# Designing a nanobody against an Enterobacteriaceae transferase

The target is a transferase from Enterobacteriaceae, possibly just one domain of it, and the binder is a 119-residue nanobody. Every structure and outcome here comes from a model's predictions, not from experiment.

Target sequence: MLHAYEYAIVEGNCVLKHHVLIGGNAVVRGEPILLDEHVVIQGESRISGAVIIENHVELTDHAVVEAFDGDTVHVRGPKVINGEERITRTPLAGLL

Starting nanobody: QVQLQESGGGLVQAGGSLRLSCAASGTIDSDYFMGWYRQAPGKQREWVAGILDRGFELYADFVKGRFTISRDNAKNTVFLQMNSLKPEDTAVYYCNRNKPNYYGGRNPWGKGTQVTVSS

A model of the two together, with the target as the first chain:
């Protein structure tokens, strides 16, 4: 059972499968987005771009998972992403 | 080190079909996501379809059942069957792979394979 909660935003091509919760002020926006198997996205966390998250993953606080420029970011749990953590596939010149 | 090579593109009339191939060289384990992407002139590269290591298939909304992704592990090849092609499908098509929980560096892109759909 799975639904976006009152202030959460879910846009784009999102496939939500087993045991996914999106709540709080979370923003999930991208294509494709696959969330499957006990994924909880809450707080003011953000997911953008082509993102796959699966297998007991929780995003809270101001966590960010994002992909750019046609890349895909794939997070496979178990994992908790919180605070100000940012997971991104580094299409930027991750120079430093 | 894995290298990917796209093939199967060409010129086809609207409504026609093409089958793209993404052949990998070297030893490939099976725990990765393989995706097809495309880029038309002057546009950003966009995701088209993907297949997870556990076999689950994902498609961009514009595909609408026209394309089918598949994997042949014996040949280390991923295919994109494209049916009911439209002029807006004209682009260079690329494949790429993404390992779960790997976030280092930009994926190297190959030359791709040109698909041109005439009206």
């Amino acid at each position: 059972m799975l639904h976006a909660y009152e202030y959460a935003i879910v846009e784009g091509n999102c496939v939500l499968k087993h045991h996914v919760l999106i709540g709080g002020n979370a923003v999930v926006r991208g294509e494709p987005i696959l969330l499957d198997e006990h994924v909880v996205i809450q707080g003011e966390s953000r997911i953008s771009g082509a993102v796959i998250i699966e297998n007991h993953v929780e995003l809270t606080d101001h966590a960010v998972v994002e992909a750019f420029d046609g890349d895909t970011v794939h997070v496979r749990g178990p994992k908790v992403i919180n605070g100000e953590e940012r997971i991104t596939r580094t299409p930027l010149a991750g120079l430093l | 080190q894995v290298q990917l090579q796209e093939s199967g593109g060409g010129l086809v009339q609207a409504g026609g079909s093409l089958r793209l191939s993404c052949a990998a060289s070297g030893t490939i384990d099976s725990d990765y996501f393989m995706g097809w992407y495309r880029q038309a002139p002057g546009k950003q590269r966009e995701w088209v379809a993907g297949i997870l290591d556990r076999g689950f298939e994902l498609y961009a909304d514009f595909v609408k059942g026209r394309f089918t992704i598949s994997r042949d592990n014996a040949k280390n090849t991923v295919f994109l069957q494209m049916n009911s092609l439209k002029p807006e499908d004209t682009a260079v098509y690329y494949c790429n792979r993404n390992k779960p929980n790997y976030y280092g560096g930009r994926n190297p892109w190959g030359k791709g394979t040109q698909v041109t759909v005439s009206s």

Residues are numbered sequentially along each chain, not by an antibody scheme.

The starting design sits against the target's strands and adjoining loops. The nanobody's Phe33 (CDR1) and Leu52, Phe56 and Leu58 (CDR2) cover a patch around target Leu34 and Ile52, while framework Trp47 rests on Glu31 and Pro32. Nearby, binder Asp53 pairs with target Arg76, and binder Arg54 with Asp36 and Glu54. CDR3 forms backbone hydrogen bonds with the target's His74 and Thr90 and lays its Tyr103 against Val73 and Ile87.

Each trial alters the current lead, the best design so far, and is compared with it.

## Trial 1: Gly104Asn

Gly104Asn, in CDR3, leaves the predicted chance of binding about the same, so the lead stays. Neither residue has a steady contact with the target. Elsewhere, binder Asp61 gains a hydrogen bond to target Asn13, while binder Tyr103 loses its backbone pairing with Thr90. The loop appears to tolerate a side chain here without profiting from it.

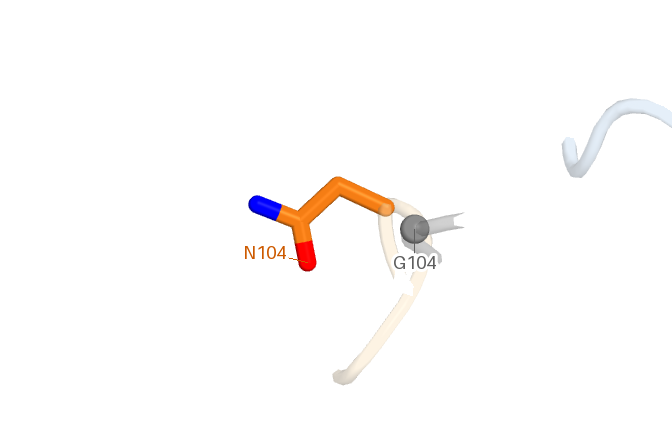
Gly104Asn, with no target residue near enough to draw; close-ups show the old side chain in gray, the new in orange and target residues in blue. The close-ups each come from a single predicted structure, whose polar contacts are dashed; only those that persist from model to model count as bonds in the text.

## Trial 2: Phe56Leu

With Phe56Leu in CDR2, the nanobody is expected to be a stronger binder, and this becomes the current lead. Leucine lies against the target's Lys17 and Leu34, just as phenylalanine does. A smaller hydrophobic side chain may fit there more comfortably, but the unchanged partners do not explain the gain.

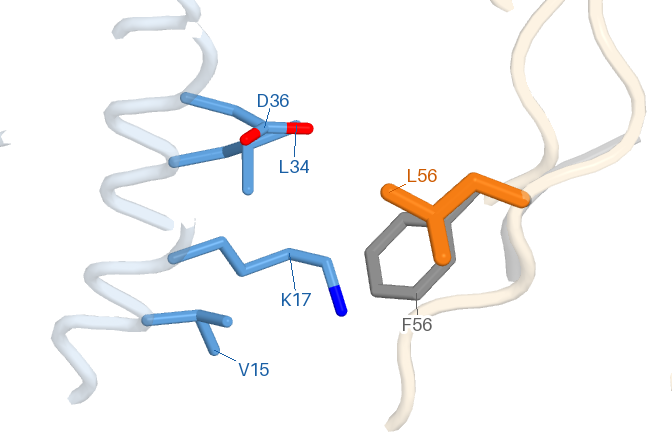
Phe56Leu beside target Val15, Lys17, Leu34 and Asp36.

## Trial 3: Asn107Thr

Asn107Thr makes no real difference to predicted binding and is not kept. In the current lead, this CDR3 asparagine only grazes the target's Asp71 and Arg89, and threonine does likewise. Exchanging one small polar residue for another seems to disturb little.

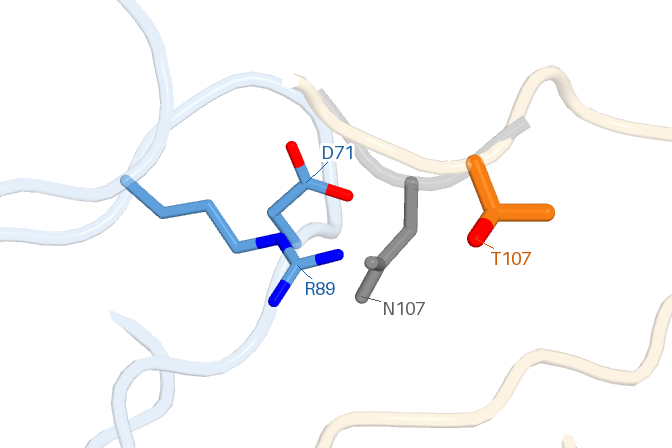
Asn107Thr with target Asp71 and Arg89.

## Trial 4: Tyr103Asn

The Tyr103Asn variant is less likely to bind, by the model, and is dropped. The CDR3 tyrosine nestles against target Val73, Val75 and Ile87, whereas asparagine finds no steady partner. Binder Asn101 also stops resting on target Arg76. A short polar amide probably cannot replace a broad ring on this nonpolar surface.

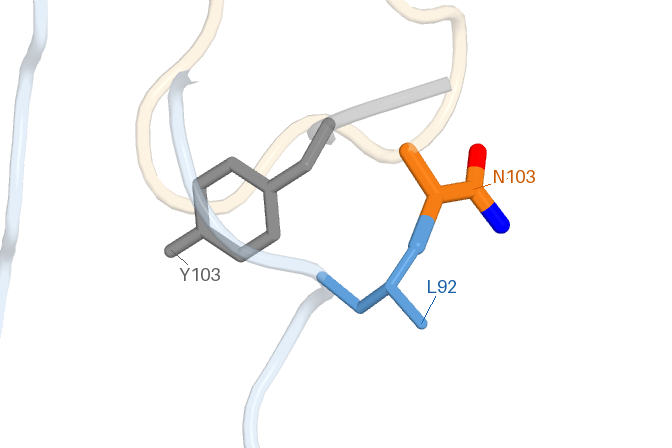
Tyr103Asn near target Leu92, with the old binder overlaid on the new pose.

## Trial 5: Asn107Ser

Asn107Ser is expected to bind about as well as the current lead, which remains in place. Serine brushes the target's Leu92 instead of Asp71 and Arg89. As with threonine, one glancing contact replaces another, so the side chain seems to contribute little in this design.

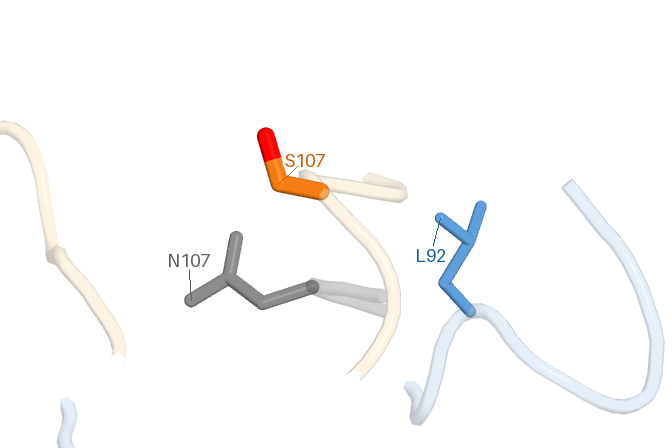
Asn107Ser near target Leu92, with the old binder overlaid on the new pose.

## Trial 6: Arg54Phe/Tyr103His

Arg54Phe/Tyr103His is far less likely to bind, by the model, and is discarded. No reliable pose emerges, so only the old contacts can guide us. Phenylalanine cannot form the salt bridges that CDR2's Arg54 makes with target Asp36 and Glu54. Histidine is smaller and more polar than the tyrosine covering Val73, Val75 and Ile87. Either change could hurt, and their effects cannot be separated.

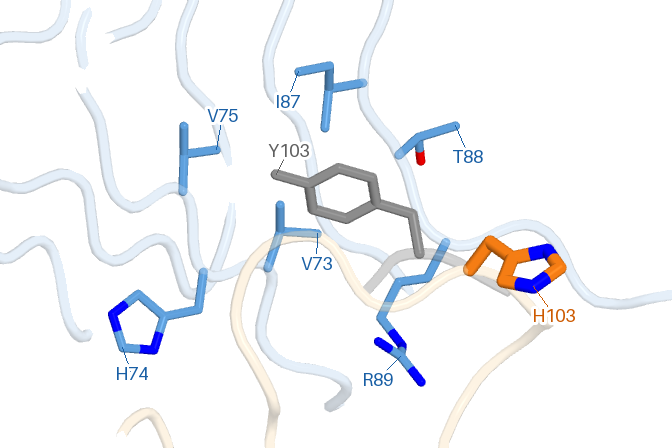
Tyr103His overlaid on the earlier design's pose, among target Val73, His74, Val75, Ile87, Thr88 and Arg89.

## Trial 7: Phe33Tyr/Tyr59Lys

Phe33Tyr/Tyr59Lys yields a stronger predicted binder, and both substitutions enter the current lead. Tyr33 keeps the ring's contact with target Ile52 and Thr72. In CDR2, Tyr59 only skims target Asn13, while Lys59 hydrogen-bonds to it through the backbone.

Other binder residues adjust too. Tyr37 trades its hydrogen bond with target Thr72 for one to the Gly70 backbone, Asn96 also bonds to that backbone, and Trp109 bonds to Asp71. Better seating against this target loop may explain the gain, though neither substitution can be credited alone.

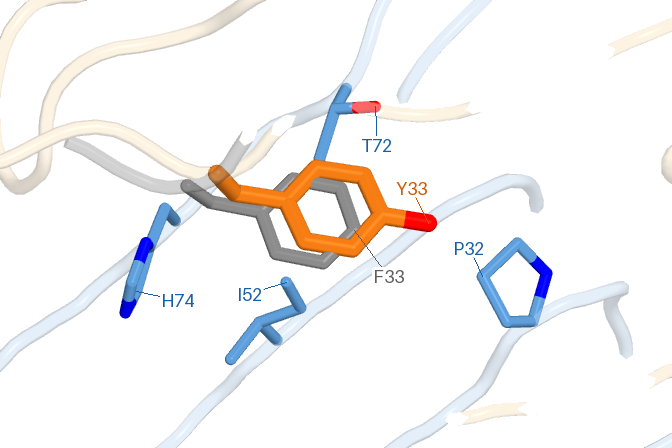
Phe33Tyr with target Pro32, Ile52, Thr72 and His74.

## Trial 8: Gly104Glu/Asn107Thr

Predicted binding holds level with Gly104Glu/Asn107Thr, and the lead is unchanged. Gly104 now has a backbone hydrogen bond to target Arg89, whereas glutamate just skims Arg89 and Leu96, forming no salt bridge. Thr107 preserves the backbone bond to target Asp71 but not asparagine's packing against Asp71 and Arg89. Binder Tyr103 regains its backbone pairing with Thr90 as Trp109 loses its bond to Asp71, so gains and losses may cancel.

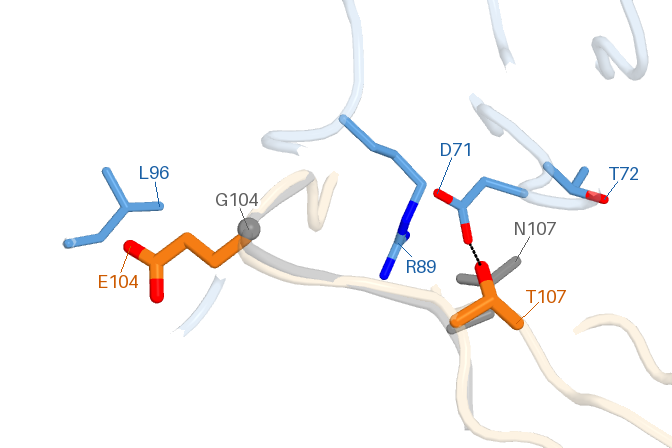
Gly104Glu/Asn107Thr with target Asp71, Thr72, Arg89 and Leu96.

## Trial 9: Tyr33Ser/Asn107Tyr

Tyr33Ser/Asn107Tyr is expected to be a weaker binder and is set aside. Serine gives up the ring's hold on target Ile52 and Thr72 and only grazes His74. Tyr107 has no steady contact, forfeiting asparagine's interactions with Asp71 and Arg89. Binder Leu52 and Leu58 also slip off target Leu34 and Val15, respectively. Both substituted sites lose contacts, so either could be responsible.

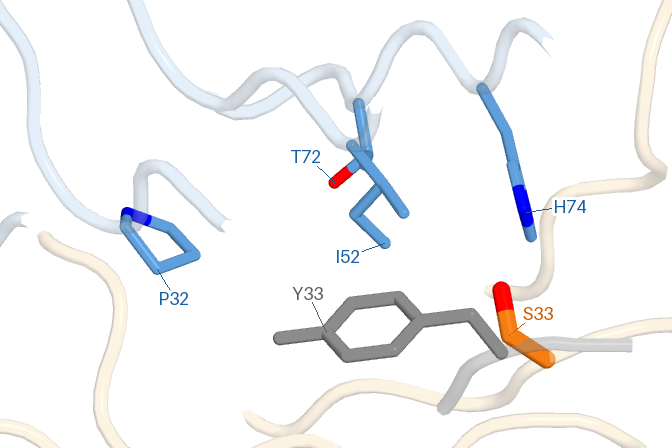
Tyr33Ser with target Pro32, Ile52, Thr72 and His74.

## Trial 10: Leu58Arg

By the model, Leu58Arg makes the nanobody far less likely to bind, and the lead keeps its leucine. That CDR2 side chain sits on the target's Val15, Pro32 and Leu34, and with arginine there is no trustworthy pose. A positive charge is probably costly to bury on this hydrophobic patch, especially near target Lys17.

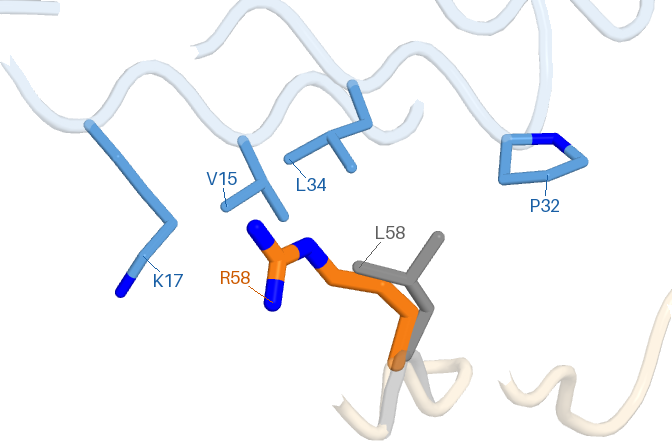
Leu58Arg overlaid on the earlier design's pose, with target Val15, Lys17, Pro32 and Leu34.

## Trial 11: Leu58Phe

Leu58Phe makes the nanobody more likely to bind, by the model, and becomes the current lead. The ring retains target Val15 and Leu34 and reaches Lys17 in place of Pro32. Around it, binder Trp47 gains contact with Val15 and a backbone hydrogen bond to Glu31. Binder Tyr33 moves from Thr72 onto Leu34, which Leu52 leaves, and Tyr37 loses its bond to Gly70. The larger, flatter side chain plausibly completes an aromatic cluster over the hydrophobic patch.

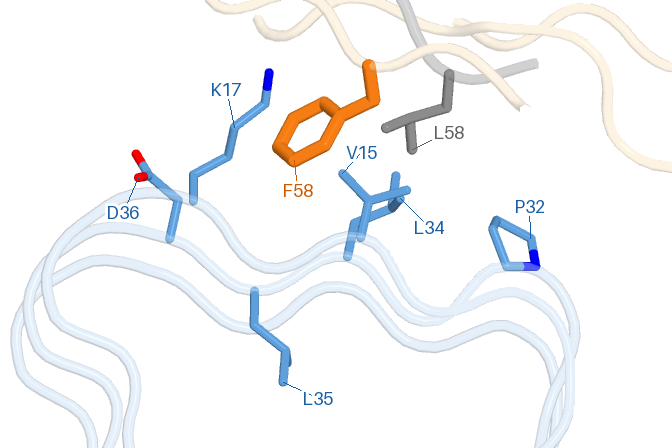
Leu58Phe with target Val15, Lys17, Pro32, Leu34, Leu35 and Asp36.

## Trial 12: Tyr33Val/Phe58Leu

A much weaker binder is expected from Tyr33Val/Phe58Leu, so both rings stay. Val33 keeps target Ile52 but loses Leu34, while Leu58 keeps Leu34 but loses Val15 and Lys17. Binder Trp47 comes away from Asn13 and Val15, and binder Asp31 loses a salt bridge with Arg76.

Phe58Leu undoes the previous gain, and the size of the drop suggests that valine adds a cost of its own. Being hydrophobic may not be enough without the bulk to cover the patch.

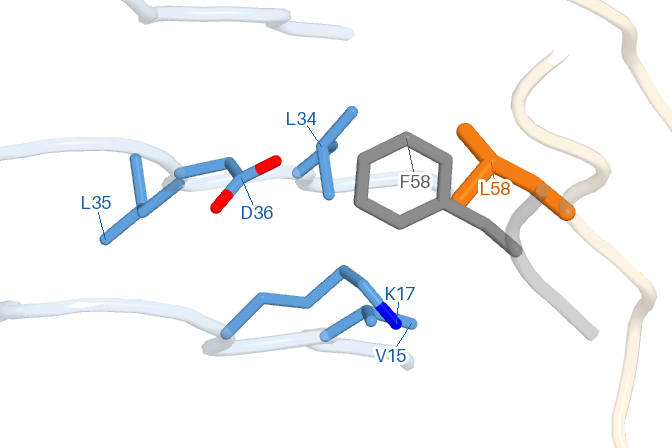
Phe58Leu with target Val15, Lys17, Leu34, Leu35 and Asp36.

## Trial 13: Arg106Tyr/Asn107Ile

Arg106Tyr/Asn107Ile is much less likely to bind, by the model, and is not adopted. In the current lead, Arg106 forms a salt bridge with target Asp71, hydrogen-bonds to the Asp69 backbone and leans on Leu92. Asn107 hydrogen-bonds with Asp71 and Thr72. Their replacements merely brush Leu92 and Arg89, respectively. This acidic loop appears to need polar partners, although the two substitutions cannot be judged separately.

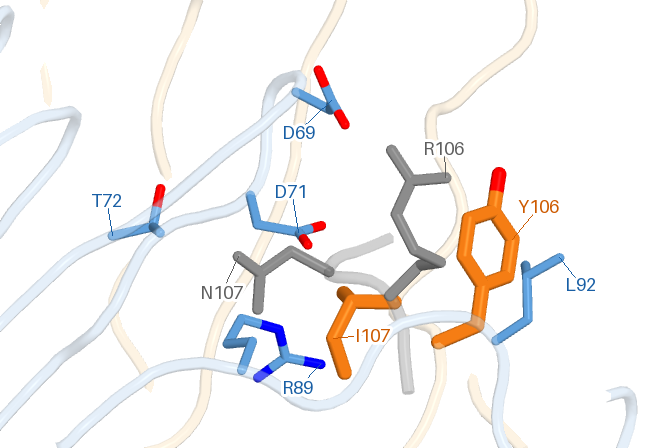
Arg106Tyr/Asn107Ile with target Asp69, Asp71, Thr72, Arg89 and Leu92.

## Trial 14: Asn96Ser

Asn96Ser leaves expected binding essentially unchanged, and the lead stands. At the base of CDR3, Asn96 by now makes only passing contact with target Thr72, and the shorter serine makes no steady contact. There seems to be little here to lose.

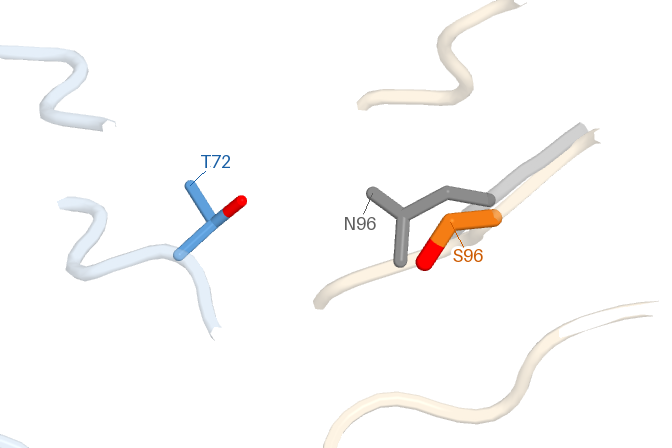
Asn96Ser near target Thr72.

## Trial 15: Leu52Phe/Phe58Tyr

With Leu52Phe/Phe58Tyr, the design is expected to be a weaker binder and is passed over. Leu52 rests on target Glu54, and phenylalanine extends that contact to Ile52 and His74. Tyr58 keeps the ring's partners and adds a hydrogen bond to target Asp36. However, salt bridges disappear between binder Asp31 and target Arg76, and between binder Arg54 and target Asp36. The added bulk may gain contacts at the expense of neighboring charge pairs.

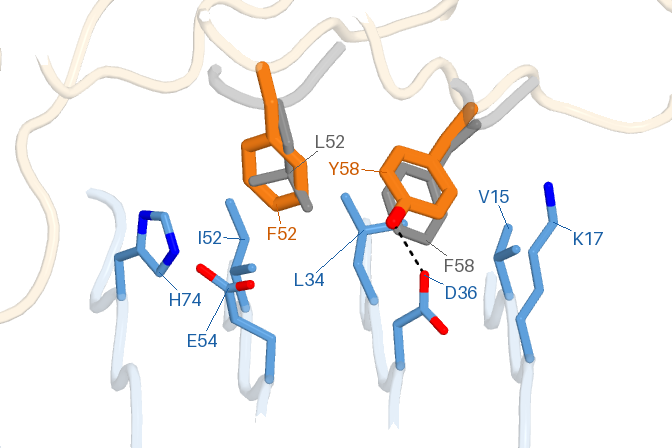
Leu52Phe/Phe58Tyr with target Val15, Lys17, Leu34, Asp36, Ile52, Glu54 and His74.

## Trial 16: Phe58Tyr

On its own, Phe58Tyr is about as likely to bind as the current lead, by the model, so phenylalanine stays. Tyrosine again covers target Val15, Lys17 and Leu34 and bonds to Asp36, while binder Arg54 swaps Asp36 for Glu37. The hydroxyl seems to exchange one polar interaction for another. This points to Leu52Phe, alone or in combination, as the source of the previous trial's decline.

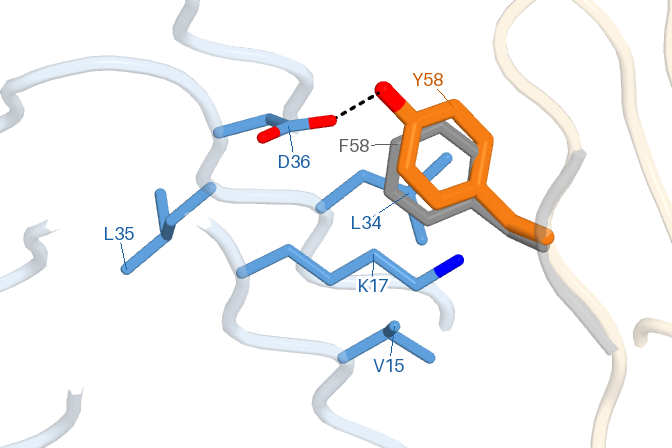
Phe58Tyr with target Val15, Lys17, Leu34, Leu35 and Asp36.

## Trial 17: Asn107Tyr

Asn107Tyr is expected to be a far weaker binder and is not carried forward. The ring lies against target Arg89, abandoning asparagine's hydrogen bonds with Asp71 and Thr72. Binder Asn98 picks up bonds to Thr72 and Arg89, but farther away, Asp31, Leu52 and Leu56 all lose target contacts. Since serine and threonine are tolerated in earlier leads, bulk is the likely problem.

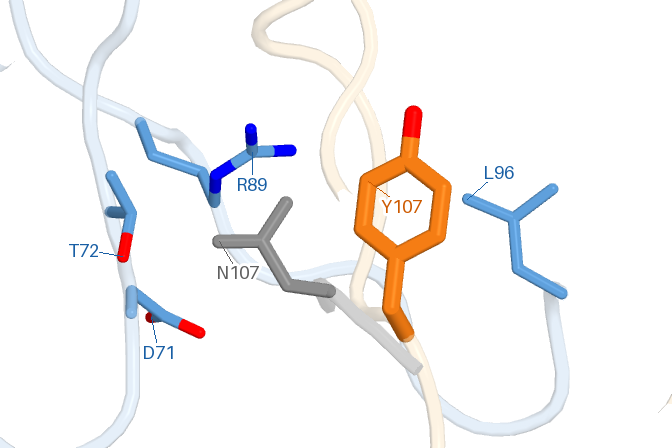
Asn107Tyr with target Asp71, Thr72, Arg89 and Leu96.

## Trial 18: Asn98Tyr

Asn98Tyr leaves the nanobody far less likely to bind, by the model, and the lead is retained. This CDR3 asparagine rests on target Thr72 and hydrogen-bonds to His74. Tyrosine spreads across Asp71, Thr72 and Arg89 and bonds to His74 through the backbone. Yet binder Tyr33 leaves Leu34, Trp47 leaves Val15, and Asp31 loses Arg76. The ring may nudge the nanobody off its hydrophobic footing.

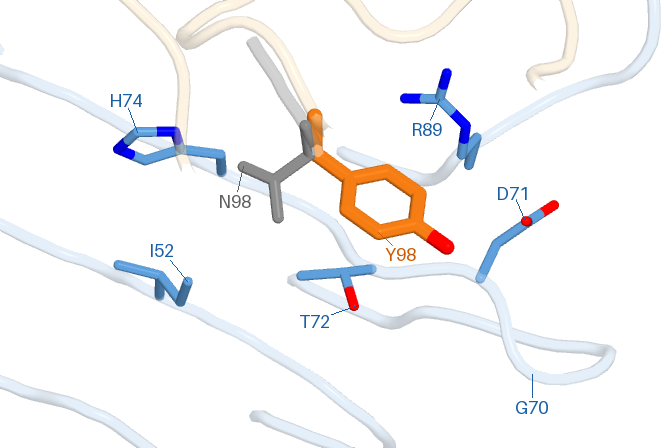
Asn98Tyr with target Ile52, Gly70, Asp71, Thr72, His74 and Arg89.

## The final design

The best design is the one from trial 11, carrying Phe33Tyr/Phe56Leu/Leu58Phe/Tyr59Lys. Its interface is modelled with confidence, and it is expected to be a far stronger binder than the starting nanobody.

Final sequence: QVQLQESGGGLVQAGGSLRLSCAASGTIDSDYYMGWYRQAPGKQREWVAGILDRGLEFKADFVKGRFTISRDNAKNTVFLQMNSLKPEDTAVYYCNRNKPNYYGGRNPWGKGTQVTVSS

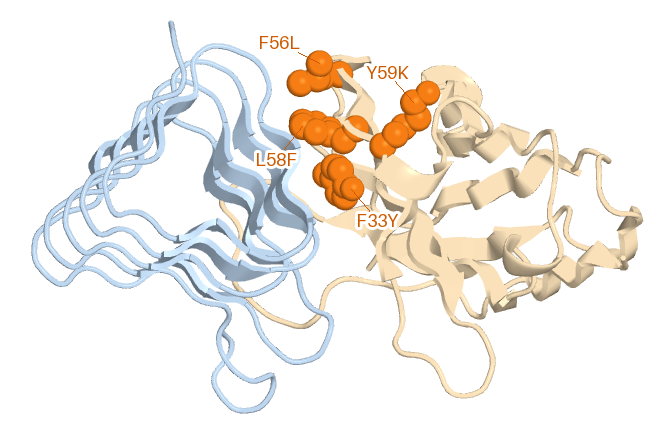
The final complex, with the target in pale blue, the binder in pale orange and side chains that differ from the start as orange spheres.

## What this target wants from a binder

The predictions favor aromatic cover for the target's Val15, Leu34 and Ile52, supplied by binder Tyr33, Trp47 and Phe58. Position 58 does best with phenylalanine or tyrosine, while leucine is preferred over phenylalanine at 56 and probably at 52. A second nonpolar patch, around target Val73 and Ile87, favors the ring of binder Tyr103.

Around these patches, the predictions favor complementary charges: binder Arg54 for target Asp36 and Glu54, Arg106 for Asp71, and Asp31 and Asp53 for Arg76. These pairings rest mainly on modelled contacts, since none of those binder residues is changed alone. Along the target's Asp71 to His74 stretch, compact polar side chains suit binder positions 98 and 107. Positions 96 and 104 tolerate the substitutions tried.

The changes to avoid, by the model, are arginine at 58, bulky rings at 98 or 107, a small polar residue at 103 and probably small side chains at 33. A new local contact seems worthwhile only when the surrounding packing and charge pairing hold up.